Scientist: What surface does this minibinder cover on its target, a phospholipase A2?

Target: MIMVKIYGRYCGPGWTAGKARAAKDTPKKAFFAVKPIDALDNACRSHDWRCKRDGGCTSNSDRLLANAADKVAKDPSESRETRIAARVIRDGIMIASRIRLE

Starting binder: EEELKEAVKILMKQLKEYLKKGDIDGMLSIVEEMVELSPSEGIKFLIYVEEKAEENPELKKKYEEKKTKLYKNIVKVFANF

This is the structural model for those sequences.
């Protein structure tokens, strides 16, 4: 399994609560032990949690992350760095979701 | 670690040379190479490409045409969030 920090403490495969550890392998207490750094990271945490509870990611959980990331990407109050990261996450999760559905 | 830092420097220099030429295929090839060496560093390279495309409408147009293929090639970075 690949473990990649894309952003913050929750954005990336196997990146949970700031550690290289899959959400499915992270007990609830450890999962919520740190705060997300911002709205984008919070959306990633919510996605991680949904996938953990569902036993896998679904088109619904992926779409919810993509929508939240899109909102961040278009929010002028967010830093340029955060807006670009949000765009990358939005586009990446949607491509991954399509490949899962074929 | 020292070897990865050196690779990052070399590949970023090559990326910038492709950027100077406006060679999007070269730039994205570098992103894919960096992803293979270190997925986390490769994402930083992708973010850099996104920044430069925002600053250059002609580059952005070319990038948008290639973006889906790039994301498919590096999809492992986004799988199983």
């Amino acid at each position: 399994m690949i473990m990649v920090k894309i952003y913050g403490r929750y954005c990336g495969p196997g990146w949970t609560a700031g550690k290289a550890r899959a959400a499915k392998d992270t007990p609830k207490k450890a999962f919520f032990a740190v705060k997300p750094i911002d709205a984008l990271d919070n959306a990633c945490r919510s996605h991680d949690w949904r996938c953990k509870r569902d036993g896998g990611c679904t088109s619904n959980s992926d779409r919810l992350l993509a929508n939240a990331a899109d909102k961040v990407a278009k929010d002028p109050s967010e830093s340029r760095e955060t807006r670009i990261a949000a765009r990358v996450i939005r586009d990446g999760i949607m491509i991954a979701s399509r490949i899962r559905l074929e | 670690e020292e070897e990865l830092k050196e690779a990052v420097k070399i590949l970023m220099k090559q990326l910038k040379e492709y950027l100077k030429k406006g060679d999007i295929d070269g730039m994205l090839s570098i992103v894919e190479e960096m992803v293979e060496l270190s997925p986390s560093e490769g994402i930083k390279f992708l973010i850099y490409v996104e920044e430069k495309a925002e600053e250059n409408p002609e580059l952005k147009k070319k990038y948008e045409e290639k973006k889906t293929k790039l994301y498919k090639n590096i999809v492992k970075v986004f799988a199983n969030f």

Colleague: It covers a largely hydrophobic helical face running from the target's Arg80 to Ile99, edged with arginines and Asp91, along with the N-terminal stretch and a pocket by His47. The binder presents its third and fourth helices and its last residue. All structures and binding outcomes here come from prediction rather than measurement.

Scientist: Is binding gained or reduced with Glu54 to Lys, in the binder's third helix?

Colleague: Reduced, by prediction. Glu54 forms salt bridges with the target's Arg80 and Arg87. Lysine instead puts positive charge near the target's Arg83 and Arg87, probably trading attraction for repulsion. The starting design remains our reference, the best so far.

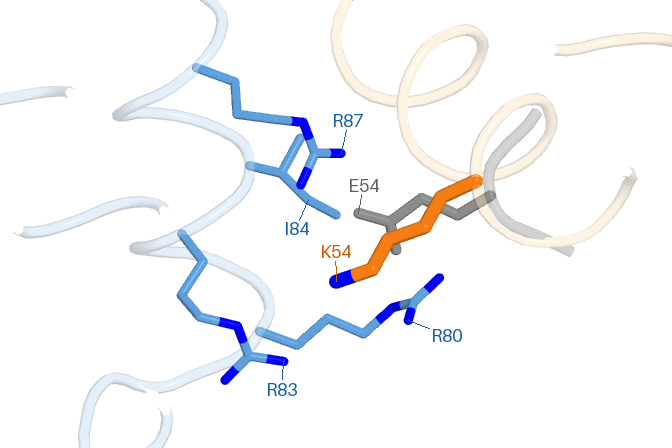
Glu54 to Lys by the target's Arg80, Arg83 and Arg87, with the old side chain gray, the new one orange and target residues blue. Dashes in these pictures mark polar contacts in a single prediction; a bond that most other predictions lack is treated as absent in the text.

Scientist: Suppose I order the mutant with Ser40 to Gln, Glu50 to Gln and Tyr71 to Phe. Does it bind better or worse?

Colleague: Better, in the prediction. Gln40 hydrogen-bonds to the backbone of the target's Lys5, which serine only brushed. Gln50 gives up a salt bridge to the target's Arg87, but removes a negative charge near its Asp91 and reaches its Val88. Phe71 keeps tyrosine's contacts. Any of these might contribute, and all carry forward into the new reference.

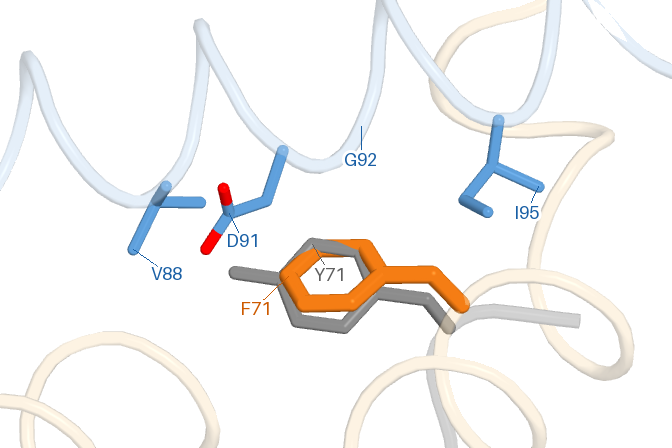
Tyr71 to Phe beside the target's Val88, Asp91, Gly92 and Ile95.

Scientist: After Lys67 to Arg, Val77 to Ile and Phe81 to Met, how well does it bind?

Colleague: About as well as before, as modelled. Arg67 keeps the salt bridge to the target's Asp91, and Ile77 rests against its Ile6. Met81 loses phenylalanine's reach into the pocket lined by the target's Cys44, His47 and Leu65. Gains and losses may cancel, and the reference stands.

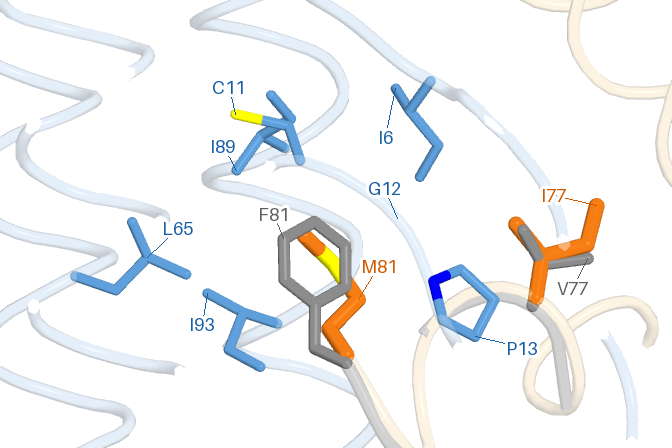
Phe81 to Met and Val77 to Ile near the target's Ile6, Cys11, Gly12 and Leu65.

Scientist: Is binding gained or reduced with Phe78 to Leu, in the fourth helix?

Colleague: Sharply reduced, the prediction says, so Phe78 stays. Its ring lies against the target's Ile6, Val88 and Gly92, whereas leucine meets only Ile2. The binder's Leu46 and Phe81 lose contacts too, suggesting that the ring helps seat its neighbours.

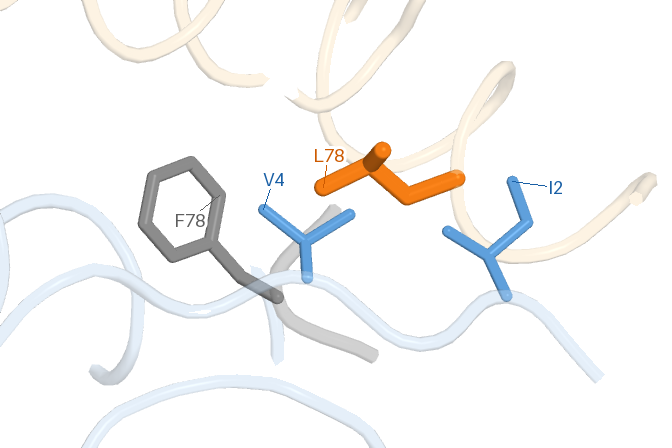
Phe78 to Leu near the target's Ile2 and Val4, with the old binder laid onto the new pose.

Scientist: Would a mutant with Leu46 to Asn, Glu55 to Tyr and Lys67 to Glu bind better or worse?

Colleague: Far worse, as computed, and we leave it. It has no reliable placement, so I can only reason from the reference. The replacements remove a hydrophobic contact with the target's Val88, remove a salt bridge to its Arg80, and put an acid by its Asp91. Their effects can't be separated.

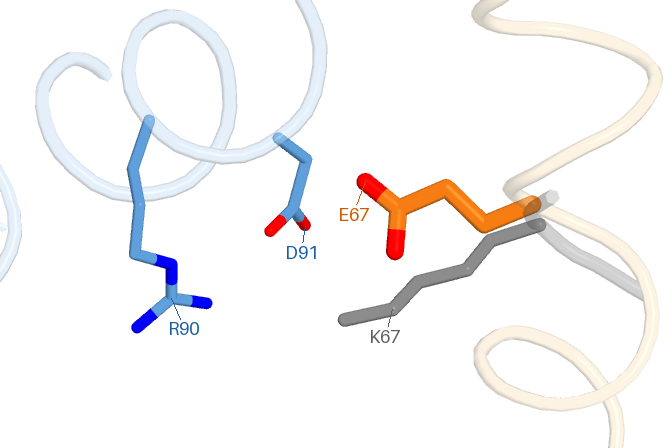
Lys67 to Glu by the target's Arg90 and Asp91, with the mutant laid onto the earlier pose.

Scientist: After Ile47 to Val, Lys72 to Glu and Ala79 to Gln, how well does it bind?

Colleague: Probably much less well than the reference, which we keep. Glu72 gains a salt bridge to the target's Arg98, while Val47 and Gln79 only skim the surface. But the binder's Phe78 loses the target's Ile6, Val88 and Gly92. That may be the cost, though which replacement causes it is unclear.

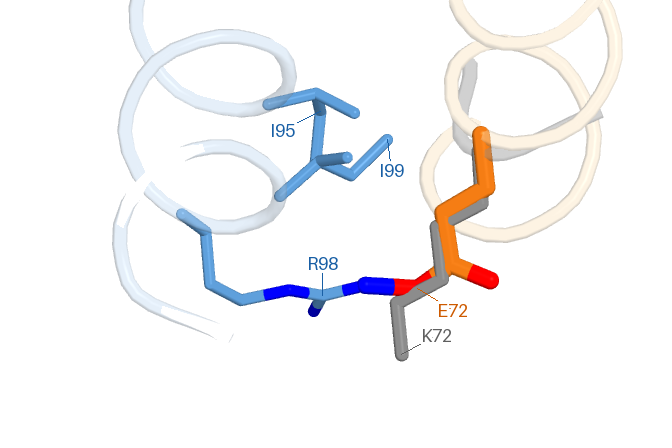
Lys72 to Glu beside the target's Ile95, Arg98 and Ile99.

Scientist: Is binding gained or reduced with Phe78 to Val?

Colleague: Predicted binding is greatly reduced, so again Phe78 stays. Valine merely grazes the target's Ile2 and Pro13, and the binder's Leu46 and Phe81 lose contacts as they do with leucine. Hydrophobicity alone seems insufficient without the broad ring.

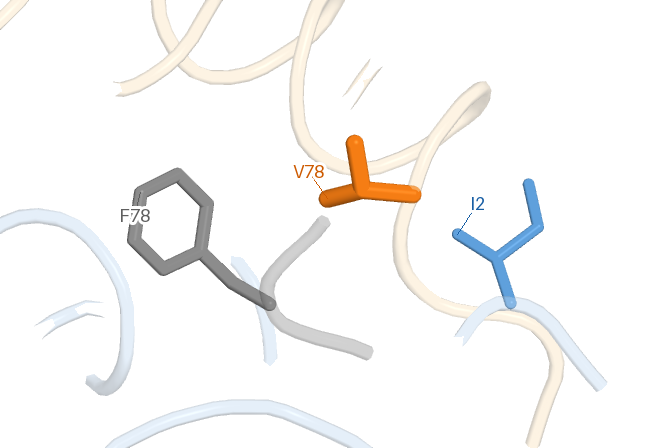
Phe78 to Val near the target's Ile2, with the old binder laid onto the new pose.

Scientist: If I order Lys67 to Arg by itself, should I expect better or worse binding?

Colleague: Expect worse, so we keep lysine. Arginine retains the salt bridge to the target's Asp91 and the nearby positive charge of its Arg90. Elsewhere, some contacts come and others go. They don't clearly explain the drop, or why the earlier mutant containing Arg67 holds level.

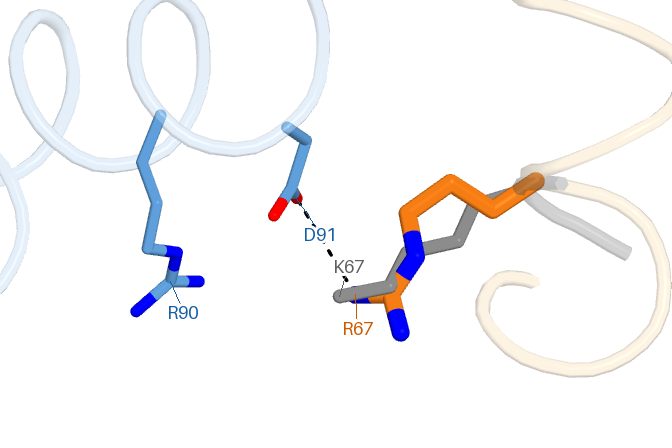
Lys67 to Arg beside the target's Arg90 and Asp91.

Scientist: After Gln50 to Ser, Glu54 to Thr and Phe78 to Asn, how well does it bind?

Colleague: Probably far less well, and the reference is unchanged. The model can't place this mutant with confidence. Shorter side chains would presumably forfeit Gln50's contact with the target's Val88 and Glu54's salt bridge to its Arg87, while a polar group supplants the Phe78 ring. No single replacement can be blamed.

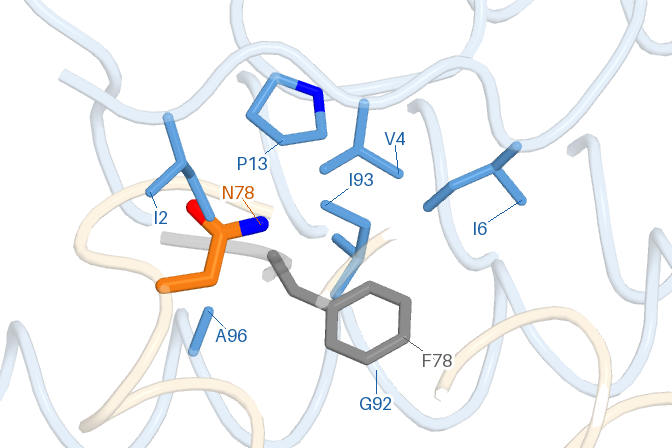
Phe78 to Asn near the target's Ile6, Gly92 and Ile93, with the mutant laid onto the earlier pose.

Scientist: Is binding gained or reduced with Ile43 to Gln, in the third helix?

Colleague: Reduced, as modelled, so Ile43 stays. It nestles against the target's Val4 and Ile6. Glutamine hydrogen-bonds to the backbone of the target's Lys5 but loses Ile6, and the new bond apparently doesn't repay the lost hydrophobic contact.

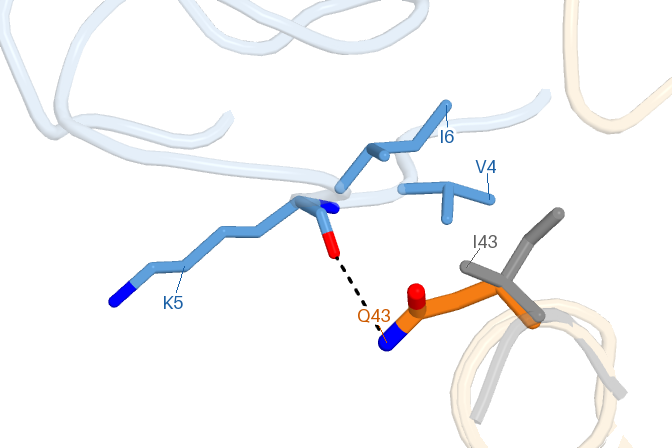
Ile43 to Gln beside the target's Val4, Lys5 and Ile6.

Scientist: Would Phe71 to Tyr, Ala79 to Ile and Asn80 to Val make a better or worse binder?

Colleague: Neither; predicted binding is about the same, and the reference holds. Either ring at 71 covers the target's Asp91, Gly92 and Ile95. Ile79 makes only glancing contact, and Val80 reaches the target's His47. In this combination, the hydroxyl at 71 seems tolerated.

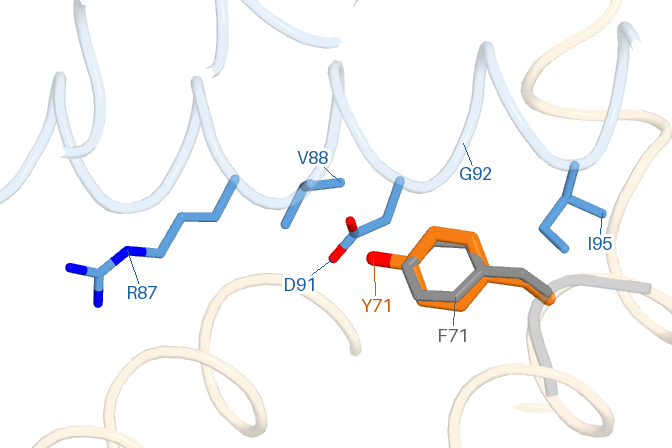
Phe71 to Tyr beside the target's Asp91, Gly92 and Ile95.

Scientist: After Phe81 to Trp, at the binder's tail, how well does it bind?

Colleague: Probably better than before. Tryptophan occupies the same pocket, against the target's Cys44, His47, Leu65 and Ile93. It gives up the target's Ile6 and Ile89, but adds Pro13 and a hydrogen bond to Asp48. The indole NH offers a donor that phenylalanine lacks, which plausibly explains the gain. This becomes the reference.

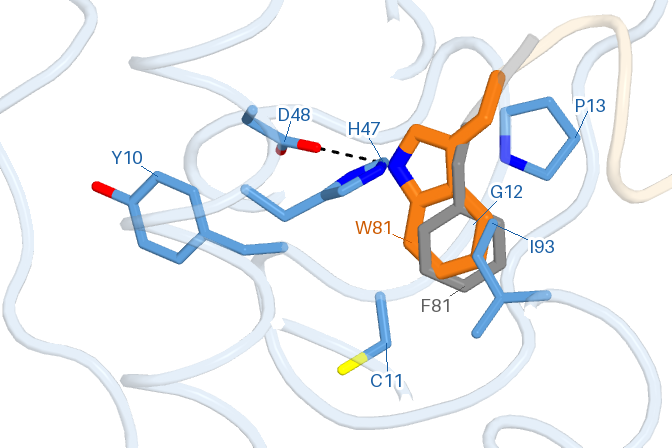
Phe81 to Trp among the target's Cys11, Pro13, His47, Asp48 and Ile93.

Scientist: Is binding gained or reduced with Gln40 to Glu, Lys67 to Trp and Ala79 to Arg?

Colleague: Heavily reduced, by prediction, so none is kept. Glu40 loses the hydrogen bond to the target's Lys5 backbone, and Trp67 loses the salt bridge to its Asp91. Arg79 adds contact with the target's Ile99, apparently too little to compensate. Either loss could matter.

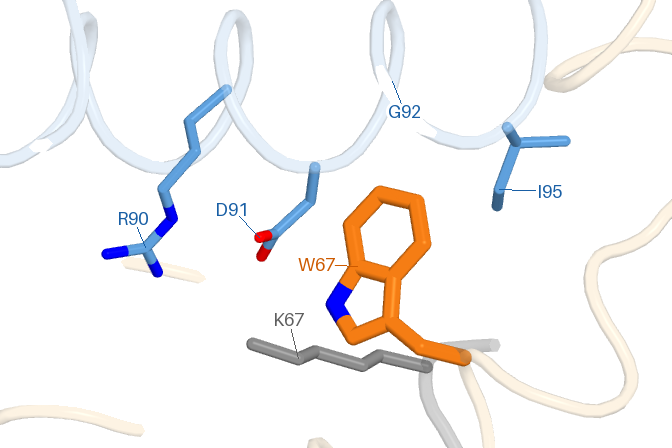
Lys67 to Trp beside the target's Arg90, Asp91, Gly92 and Ile95.

Scientist: What about ordering Trp81 to Lys? Does it bind better or worse?

Colleague: Much worse, as computed, so Trp81 stays. Lysine abandons the pocket and touches only the target's Ile2, and the binder shifts position. Burying a charge among those largely nonpolar walls is probably too costly, even with the target's Asp48 there.

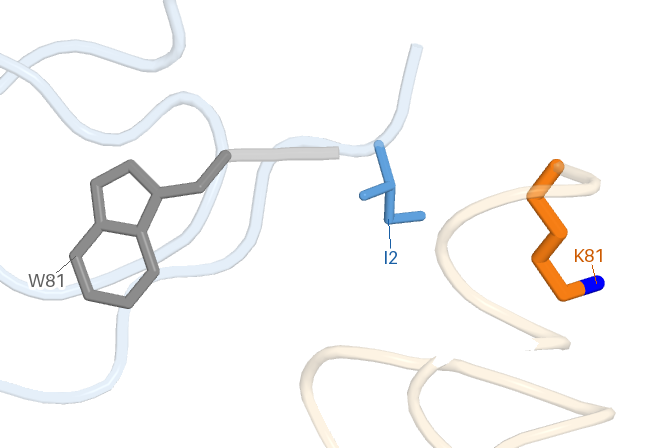
Trp81 to Lys near the target's Ile2, with the old binder laid onto the new pose.

Scientist: After Ile47 to Leu, Lys60 to Leu and Val75 to Ala, how well does it bind?

Colleague: Probably about as well as the reference, which stays. Leu47 sits more snugly, against the target's Ala85 and Val88, while Ala75 loosens valine's hold on its Ile95 and Ala96. These may offset each other. Neither residue at binder position 60 makes lasting contact.

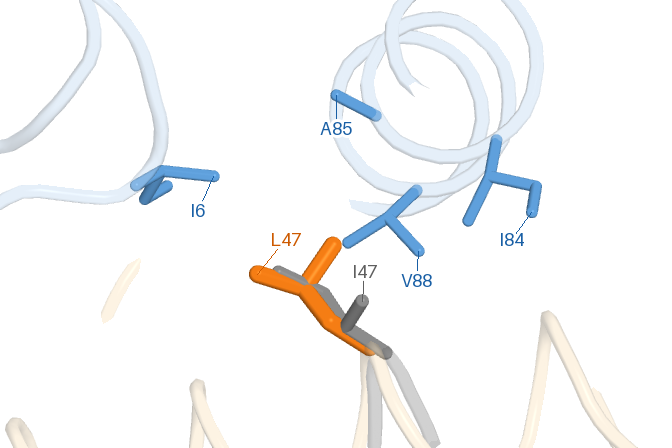
Ile47 to Leu near the target's Ile84, Ala85 and Val88.

Scientist: Is binding gained or reduced with Lys67 to Tyr?

Colleague: Greatly reduced, in the model, so Lys67 remains. Tyrosine touches the target's Asp91 and Ile95 but cannot form the salt bridge. The binder's Phe71 also loses the target's Asp91, Gly92 and Ile95, suggesting that the new ring crowds it out.

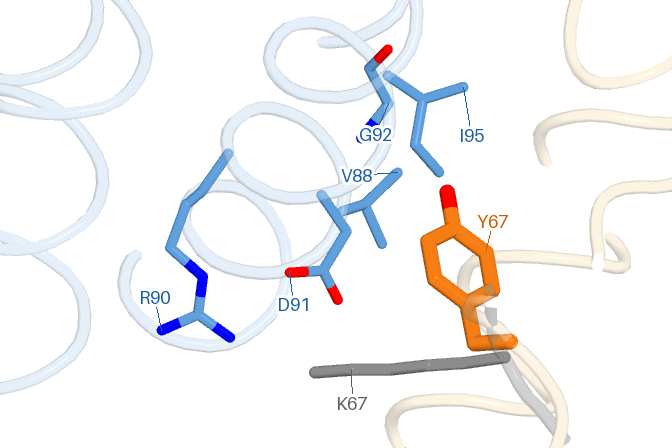
Lys67 to Tyr beside the target's Arg90, Asp91 and Ile95.

Scientist: If I order Glu51 to Lys, in the third helix, is binding better or worse?

Colleague: Neither; it's predicted to be about the same, so we keep Glu51. The salt bridge to the target's Arg80 becomes a meeting of like charges, yet the backbone hydrogen bond to Arg80 and the contact with its Ile84 survive. Those may matter more here than charge.

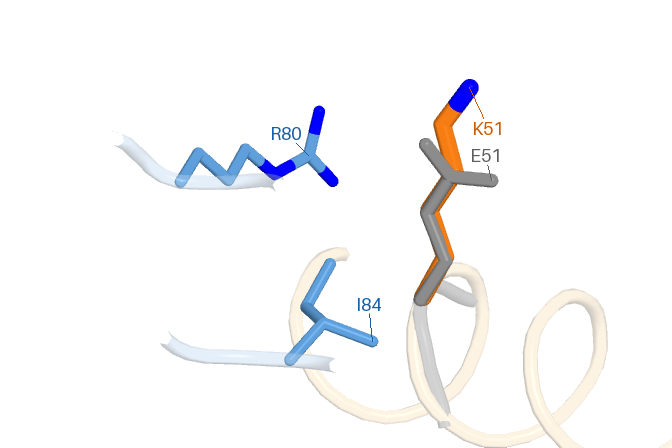
Glu51 to Lys beside the target's Arg80 and Ile84.

Scientist: After Gln40 to Trp, Phe71 to Ser and Val75 to Met, how well does it bind?

Colleague: Probably much less well, so none carries forward. Trp40 spreads over the target's Met3, Val4, Lys5 and Trp15 but loses the backbone hydrogen bond, and Met75 trades the target's Ala96 for Ile99. Ser71 leaves the patch around the target's Gly92 without phenylalanine's cover, a plausible but unisolated cause.

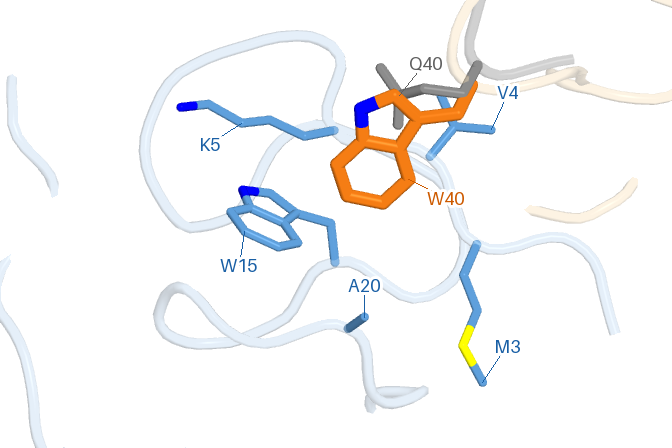
Gln40 to Trp beside the target's Met3, Val4, Lys5 and Trp15.

Scientist: Which design comes out best overall?

Colleague: The one combining Ser40 to Gln, Glu50 to Gln, Tyr71 to Phe and Phe81 to Trp. It is predicted to bind far better than the start, with a confidently modelled interface.

Final binder: EEELKEAVKILMKQLKEYLKKGDIDGMLSIVEEMVELSPQEGIKFLIYVQEKAEENPELKKKYEEKKTKLFKNIVKVFANW

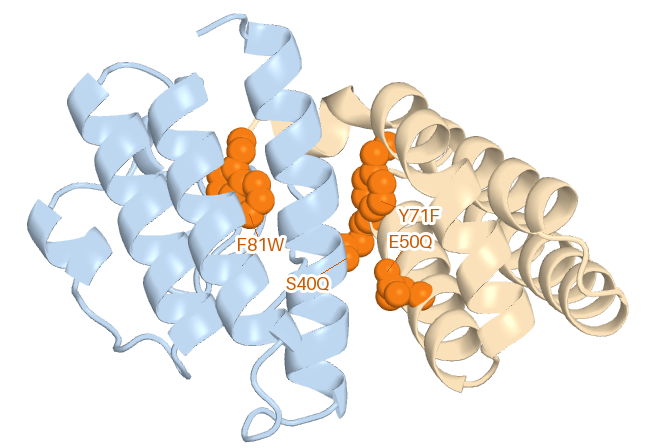
The whole final complex, with the target pale blue, the binder pale orange and side chains that differ from the start as orange spheres.

Scientist: So what does this target want from a binder?

Colleague: The predictions favor an aromatic core: Trp81 in the pocket, hydrogen-bonded to the target's Asp48, Phe78 against its Ile6 and Gly92, and probably a ring at 71 over its Ile95. Around that, they favor hydrophobic Ile43 by the target's Ile6, acidic Glu54 by its Arg87, and specifically Lys67 by its Asp91. Gln40 and Gln50 are favored as part of a group, while the charge at binder position 51 seems to matter little. They argue against shrinking Phe78, making Ile43 polar, putting lysine at 54 or 81, or placing a bulky ring at 67.